# Side-chain substitutions in a minibinder against a DUF2268 domain-containing protein

The target is a DUF2268 domain-containing protein from Eubacteriales.

Target sequence: MNIINTISNIDDIFISGHFDLSEWKKYMDLYIPGAKEICLKDMIDCQRAGYTWEKDYLPILDGAYNDLGKIDKVVNAFAEVTQNLNDRIYEVFNRTLDVDIYLYLGLCNGAGCVTEVSGKTTILLGIEKIIEFGWYDIDSMNALILHELGHVYQKQYGLFKITTNSEKDSFLWQLFTEGVAMVFEQEILGNFNYFHQDKDNWRNWCESNIELIIRSFCDDLNTMTRDNQRYFGDWVSFENHSDVGYYLGTRFVRFMLEENSFDSIINYGLDKIKEEFDRFIGDKL

Starting minibinder sequence: SNSDENFTPTVWEDVEVSIEDAEGDLLSSFTLDTFSADSAEEAMEFARELLEDELGEEVEGEIYAFFFPDLFAFLIEKDDGEVYFIILDN

Predicted starting complex, target first:
Amino acid sequence: MNIINTISNIDDIFISGHFDLSEWKKYMDLYIPGAKEICLKDMIDCQRAGYTWEKDYLPILDGAYNDLGKIDKVVNAFAEVTQNLNDRIYEVFNRTLDVDIYLYLGLCNGAGCVTEVSGKTTILLGIEKIIEFGWYDIDSMNALILHELGHVYQKQYGLFKITTNSEKDSFLWQLFTEGVAMVFEQEILGNFNYFHQDKDNWRNWCESNIELIIRSFCDDLNTMTRDNQRYFGDWVSFENHSDVGYYLGTRFVRFMLEENSFDSIINYGLDKIKEEFDRFIGDKL
Amino acid sequence: SNSDENFTPTVWEDVEVSIEDAEGDLLSSFTLDTFSADSAEEAMEFARELLEDELGEEVEGEIYAFFFPDLFAFLIEKDDGEVYFIILDN
């Protein structure tokens, strides 16, 4: 796994403190060959939603560069989270990951995404969006890097994508894959109570209300849609708490780990996950 | 949008062209010896013609563009919902 910080090379992109696309093209071709097209395609695709260069891109790019000290906060969080990460993953899982991780200046494409660059799985971390969202604390950086590496691990050593025509099955599968990624974070950090979502007593609330969360998820699973689900994303809430599906998914995967290895579990298909979920509900309710 | 309002009459030499589908498959990549456009509409029509030549068919649909001093990026959404990306890179 290659971990690459390009932020020491962004000064030439800015002419008198203003973003210059010609210099950005040179920077991308030199440091992340093949990635500029991904950024440009995303930008032009967003134009269908009414985005403009002057309102939606340039102020964010210039604002990130001219924001004293926030660049340093992001770079420091990136360095802390990625320190010896190849060795840490190997020590815990006895595996290596075939993935590149870049901290770079993008075109407002996102704070983090998993894509392919020249046929290689790549995590692109956009410093301009990380600064815009204020995601330069360690917990936010763990979510951007370690959580996504958990999905990469499952993709390379297990089963990550399934075919289903059922929203119910899709939500159950999401519970499983998010739980796997959370357990991956916890194993790498050596803290089985770690949740990057844990702000304002969130973990203790989820723990104290686990039976309510399980019952409500099971009841909702038969009827919920992507438009009304309450479990996944910081834009939804369950009893005034976001992302409770990540807590539930973690508890579900930990339940399976009592009798099976992590590497065995990530190879389970949908039918096996349904059986294990029924067993989990029977054990916890 | 960065379309008509930011367009400047353009003359380029040795322009790198790429055409991709929505899945990211590269359909065509080549160099134009010269490119010129006096308006955004002329540049957008040129992008449509490039796609028509690549597909071997007439292309109808919406064209979205960003115009920069040394790069034009286009999205063409055909009436059937198929999407293509064209980049002219000086």

All structures and all changes in binding described here are computational predictions, and none has been checked by experiment.

## The sheet face and the chain end

The first step is L75V, in strand 6 of the binder, where Leu75 lies against the target's Ile44, Asp45 and Arg48. The substitution is expected to hurt binding, so the starting design remains the parent, meaning the best design so far, on which each step is made. Val75 still reaches Ile44 and Arg48 but not Asp45, and the binder's Tyr64 loses its contact with Ile44. The shorter side chain probably fills the space against this target helix less completely.

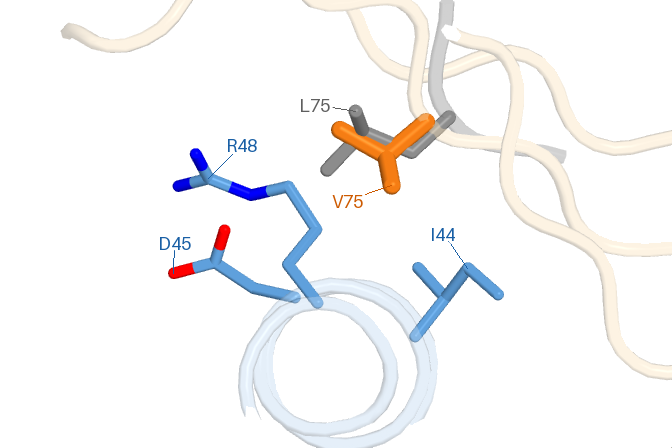
L75V beside the target's Ile44, Asp45 and Arg48, with the old side chain in gray, the new one in orange and target residues in blue. Only one of the repeated predictions is pictured each time, with dashes for its possible hydrogen bonds; the text goes by what most predictions agree on, which may be fewer bonds.

On the same strand, E77K reverses the charge of a binder glutamate that forms a salt bridge with the target's Arg48. The result is a large predicted loss, and the parent is kept. The variant cannot be placed reliably on the target, so its contacts are unknown, but lysine would presumably repel the arginine that glutamate attracts.

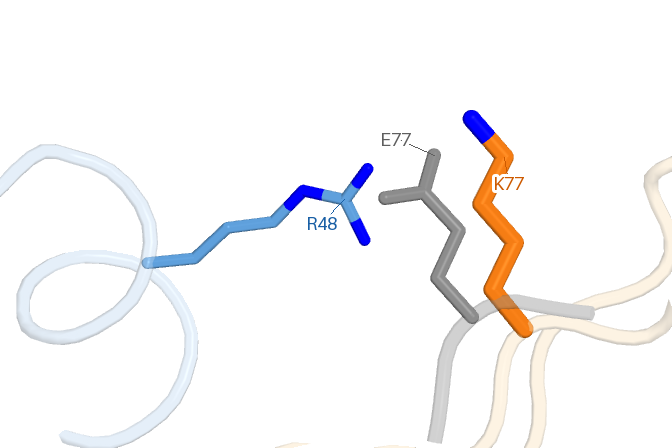
E77K with the target's Arg48.

The binder's Phe68, in strand 5, rests on a hydrophobic patch formed by the target's Leu21, Met43 and Trp53. F68I is expected to hurt badly and is not carried forward. No dependable binding arrangement emerges for it. Since isoleucine is also nonpolar, the patch seems to require the reach or flat face of the ring as well as its hydrophobicity.

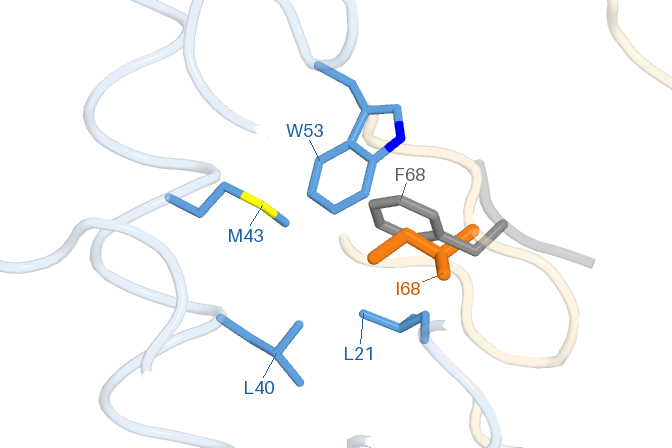
F68I laid onto the parent's pose, with the target's Leu21, Leu40, Met43 and Trp53.

L71D puts a carboxylate in strand 6, where the binder's leucine touches the target's Lys25 and Leu40. A large loss is predicted, and leucine stays. The position of the variant on the target is uncertain. Although aspartate could in principle pair with Lys25, the cost of stripping water from a charge beside Leu40, together with the lost nonpolar surface, probably outweighs that attraction.

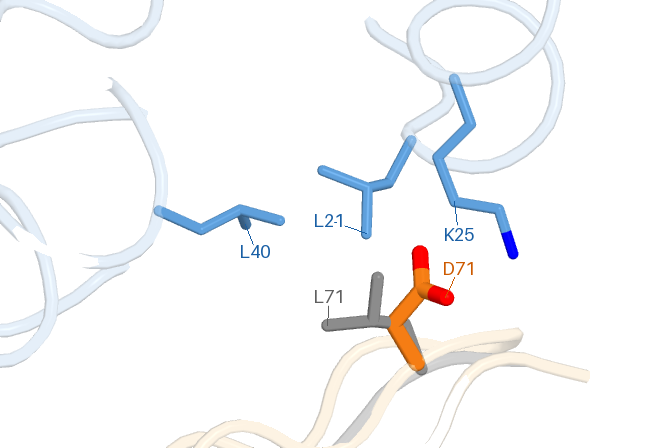
L71D superimposed on the parent's pose, with the target's Leu21, Lys25 and Leu40.

In strand 7, the binder's Phe85 lies over the target's Lys41 and Ile44. Replacing it with methionine, F85M, brings a large predicted loss and leaves the parent unchanged. There is no trustworthy model of this complex, although a slender, flexible side chain plausibly covers Ile44 and the hydrocarbon stem of Lys41 less well than a rigid ring.

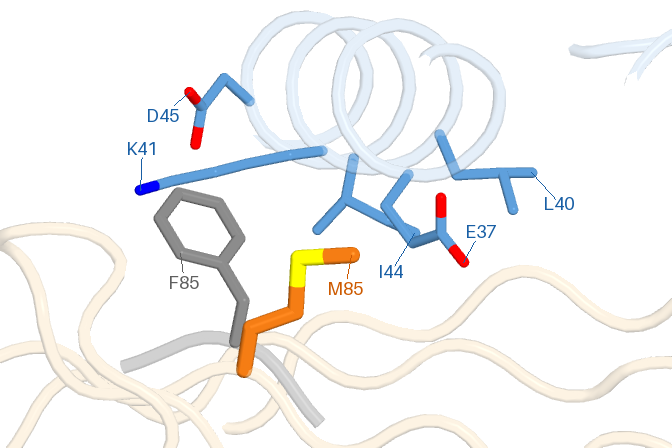
F85M among the target's Glu37, Leu40, Lys41, Ile44 and Asp45.

N90Y alters the binder's C-terminal residue, which only grazes the target's Lys25. It is expected to hurt severely and is set aside. The variant has no well-defined placement, and the marginal contact of Asn90 does not explain so large an effect.

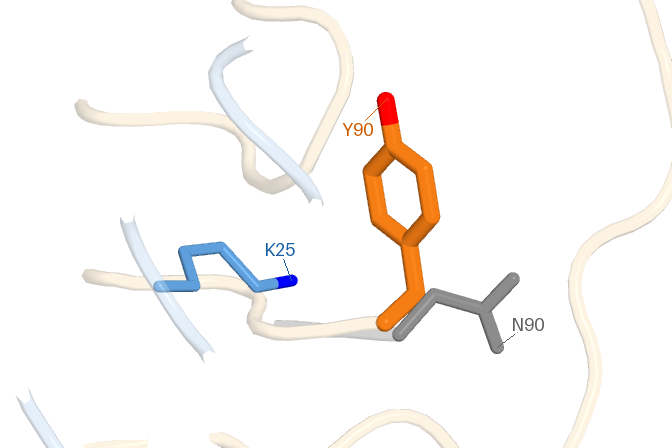
N90Y laid onto the parent's pose, beside the target's Lys25.

The next step, A65M, lengthens a binder residue in strand 5 whose backbone forms a hydrogen bond with the target's Gln47. The outcome is a predicted loss, so alanine is retained. Met65 makes only glancing contact with the target's Ile44 and Gln47, and the hydrogen bond is gone. The extra bulk may keep the strand from settling close to the helix while offering little packing in return.

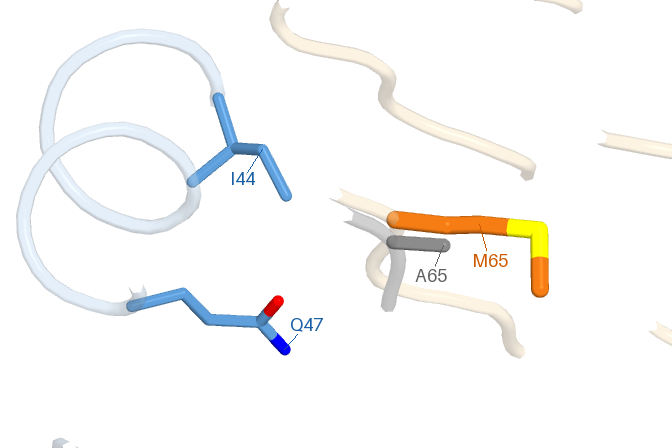
A65M with the target's Ile44 and Gln47.

Its neighbor in the binder, Tyr64, meets the target's Ile44, Gln47 and Arg48. Y64I is expected to hurt and is not kept. Ile64 touches the same residues, while elsewhere the binder's Glu20 no longer rests against the target's Lys41. A branched aliphatic group may match this partly polar surface less well than a ring, though the unchanged local partners offer little evidence.

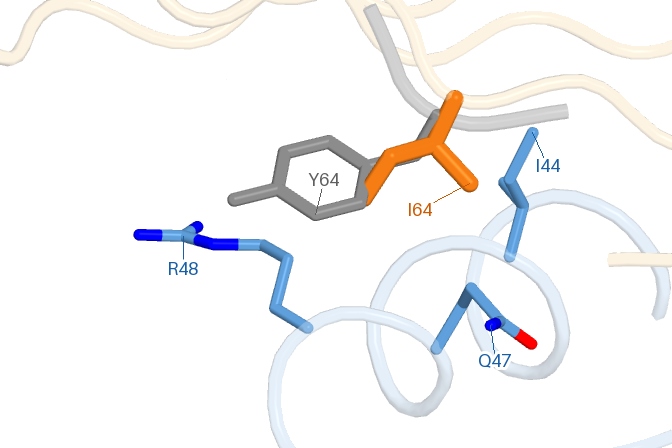
Y64I against the target's Ile44, Gln47 and Arg48.

L71T returns to the binder leucine that contacts the target's Lys25 and Leu40, this time with a small, uncharged polar residue. A loss is predicted, less severe than with aspartate, and the parent stands. Again the complex cannot be modelled with confidence. Together, the two variants suggest that the site favors a sizeable nonpolar side chain and tolerates a negative charge less well than a hydroxyl group.

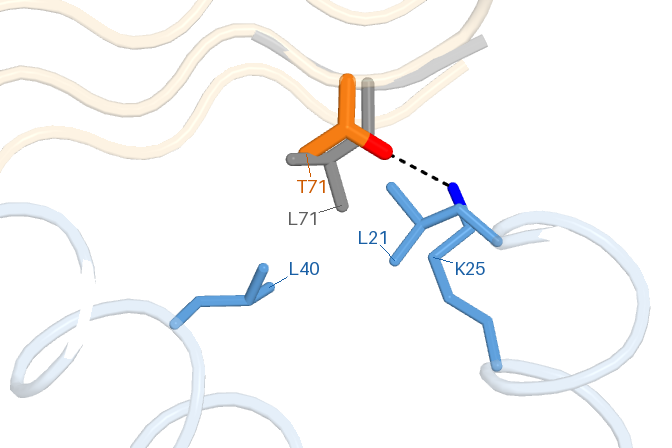
L71T with the target's Leu21, Lys25 and Leu40.

## Strand 2 and the loop beside the target's Lys41

The binder's Glu20, in strand 2, lies along the target's Lys41 and forms a salt bridge with it. E20L, which replaces the charged group with hydrocarbon, is expected to help, and this variant becomes the parent. Leu20 rests on the target's Glu37, while Lys41 now forms a hydrogen bond with the backbone of the binder's Ala22. Farther away, the target's Lys25 gains packing from the binder's Asp89 and loses it from Leu71. An exposed salt bridge is often worth little because water competes for both charges. Here the backbone bond may compensate for its loss, and removing an acid near Glu37 may also ease repulsion.

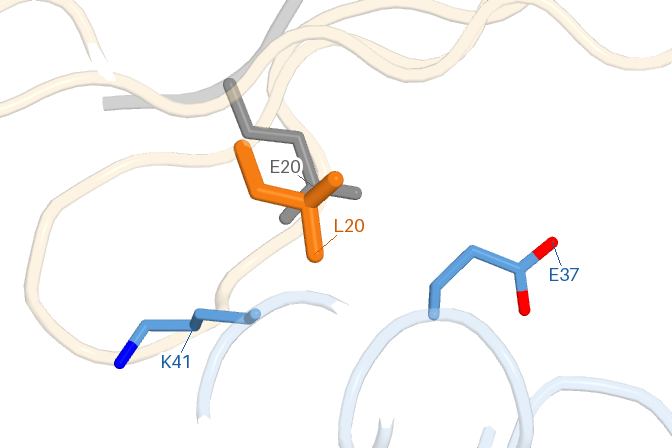
E20L with the target's Glu37 and Lys41.

On this new parent, A22K places a long, basic side chain on the binder loop residue whose backbone bonds to the target's Lys41. Predicted binding is essentially unchanged, and the substitution is not adopted. Lys22 makes the same hydrogen bond, as is reasonable for an interaction that uses only the residue's main chain.

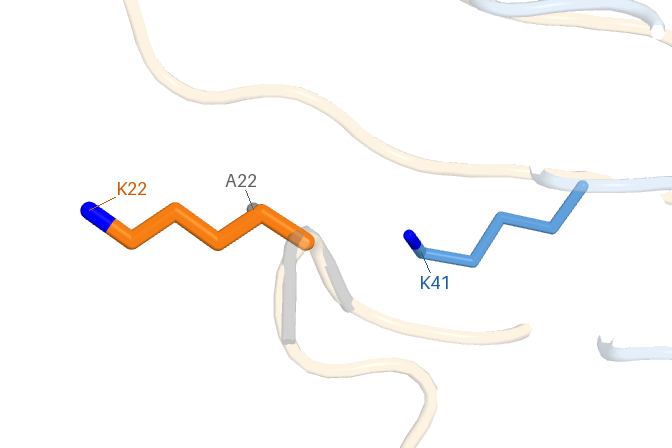
A22K beside the target's Lys41.

## The margins of the interface

In the current parent, the binder's Tyr64 leans on the target's Arg48. Enlarging its ring through Y64W is predicted to be neutral, so tyrosine stays. Trp64 touches the target's Gln47 as well as Arg48, while a contact between the binder's Leu71 and the target's Leu21 is lost. Set beside the isoleucine result, which comes from an earlier parent, this suggests that a flat aromatic face is useful here and that a larger one adds no net benefit.

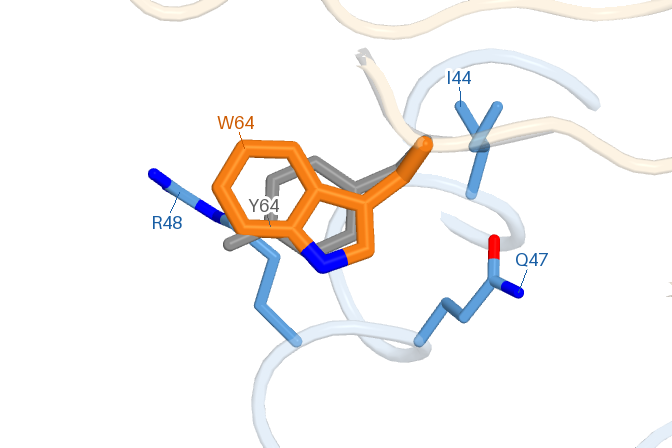
Y64W with the target's Ile44, Gln47 and Arg48.

The binder's loop residue Asp70 sits against the target's Ser22 and Lys25. It hydrogen-bonds to the serine and holds the lysine through both a salt bridge and a backbone hydrogen bond. D70W produces a large predicted loss and is discarded. No reliable bound structure is obtained, but the bulky indole probably cannot reproduce these close polar interactions and may crowd the loop away from the helix.

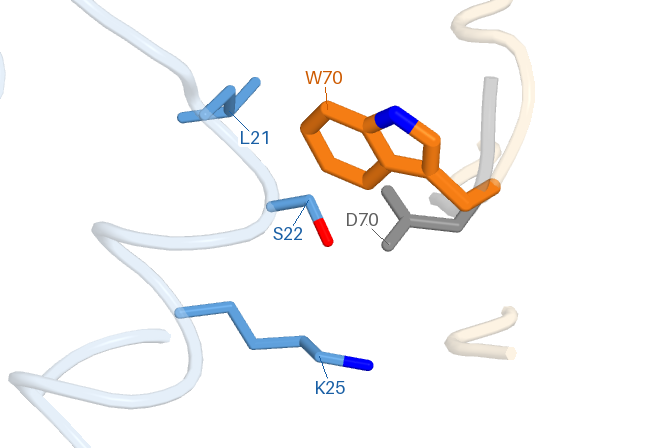
D70W with the target's Leu21, Ser22 and Lys25.

D21N neutralizes an aspartate in the binder's strand 2 that scarcely reaches the target's Lys41. It is expected neither to help nor to hurt, and the parent is retained. Asn21 is just as loosely associated with the lysine, so the charge at this position appears to contribute little.

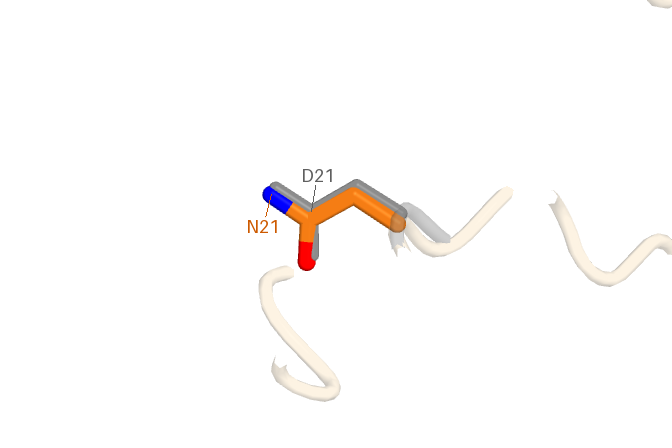
D21N, with no target residue near enough to be drawn.

D70T tests a small hydroxyl-bearing residue in place of the binder aspartate that engages the target's Ser22 and Lys25. No appreciable change is predicted, and Asp70 is kept. Thr70 gives up the salt bridge but hydrogen-bonds to both target residues, stays against Ser22 and preserves the backbone bond to Lys25. The contrast with tryptophan implies that compact size and hydrogen bonding matter more here than a formal charge.

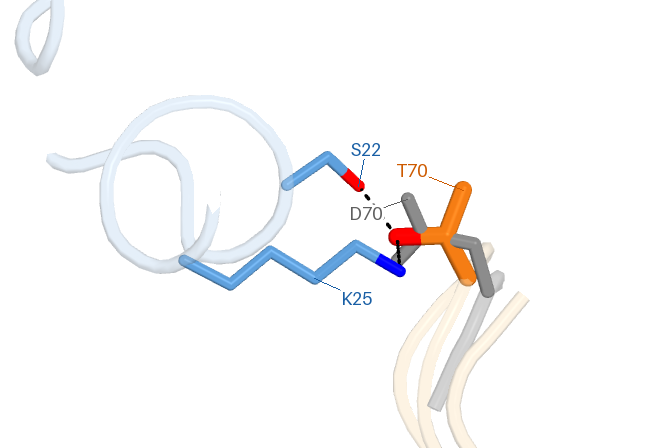
D70T beside the target's Ser22 and Lys25.

## Strands 2 and 7 along the target helix

E16K reverses the charge of a residue in the binder's strand 2 that has no persistent contact with the target. The step yields a predicted gain and is carried forward alongside E20L. Lys16 also lacks a steady partner in this model. The binder's Asp89 comes close to the like-charged Glu37 of the target and stops resting on the target's Lys25, and neither change explains the gain. Longer-range electrostatics may be responsible, since a positive charge on this strand could suit the acidic Glu37 better than a negative one.

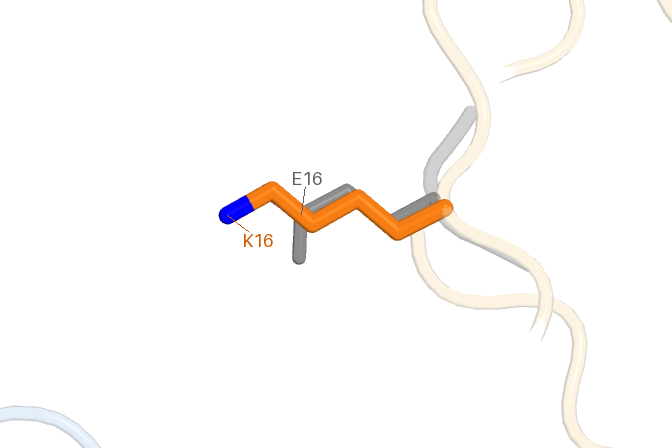
E16K, with no target residue within drawing distance.

F85Y adds a hydroxyl group to the binder ring that, in this parent, covers the target's Lys41, Ile44 and Asp45. The substitution is expected to help and joins the parent. Tyr85 keeps these contacts and adds a hydrogen bond to Asp45. Elsewhere, the binder's Lys16 forms a salt bridge with the target's Glu37, and the binder's Ala73 and Asp89 settle against the target's Ile44 and Lys25, respectively. In exchange, the binder's Ala65 loses its backbone bond to the target's Gln47, and the binder's Phe66 and Leu75 part from the target's Met43 and Asp45, respectively. Given the methionine result, the likely advantage is that tyrosine preserves the ring while offering a donor to a nearby carboxylate, although the wider rearrangement may also contribute.

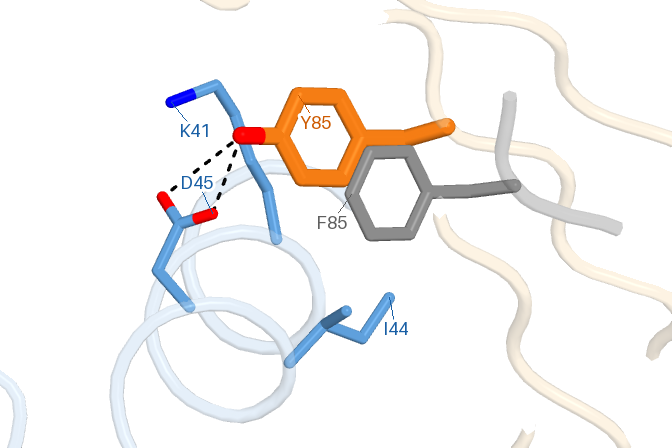
F85Y with the target's Lys41, Ile44 and Asp45.

## The interface as a whole

The best design combines E20L, E16K and F85Y. It represents a large predicted gain over the starting design, and its interface is modelled with confidence.

Final minibinder sequence: SNSDENFTPTVWEDVKVSILDAEGDLLSSFTLDTFSADSAEEAMEFARELLEDELGEEVEGEIYAFFFPDLFAFLIEKDDGEVYYIILDN

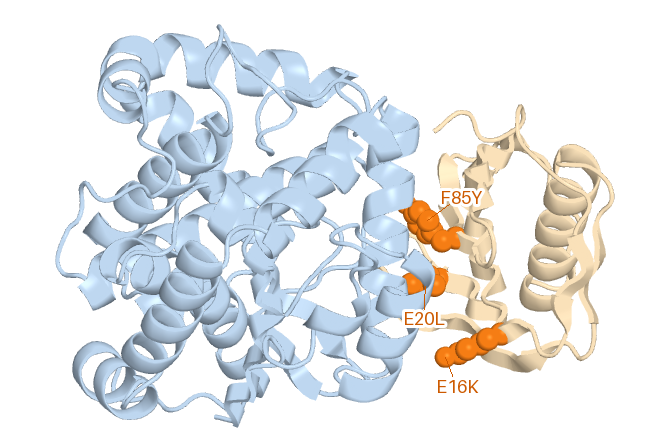
The whole final complex, with the target in pale blue, the binder in pale orange and the side chains that differ from the start as orange spheres.

The predictions favor a binder that lays a largely hydrophobic sheet across the target's helices. Binder position 68 is best served by an aromatic ring on the target's Leu21, Met43 and Trp53, and positions 71 and 75 by leucine-sized nonpolar side chains on the target's Leu40 and Ile44, respectively. Binder position 64 favors an aromatic face against the target's Arg48, and position 85 a ring that can also donate a hydrogen bond to the target's Asp45. The binder's Phe66, Ala73 and Ile87 complete this surface in the model, although no substitution tests them.

Around that core, the predictions favor polar groups matched to their surroundings: an acid at binder position 77 for the target's Arg48, and a compact hydrogen-bonding residue, aspartate or threonine, at position 70 for the target's Ser22 and Lys25. The binder's Asp89, also untested, pairs with the target's Lys25 and Lys36. Near the target's Glu37, leucine at binder position 20 and lysine at position 16 are preferred to glutamate, whereas the substitutions tried at positions 21 and 22 make little difference.

The changes expected to weaken binding, and therefore to be avoided, are shortening the binder's core leucines or making them polar, exchanging its interface rings for nonaromatic chains, placing a positive charge opposite the target's Arg48, and adding bulk at binder positions 65, 70 or 90.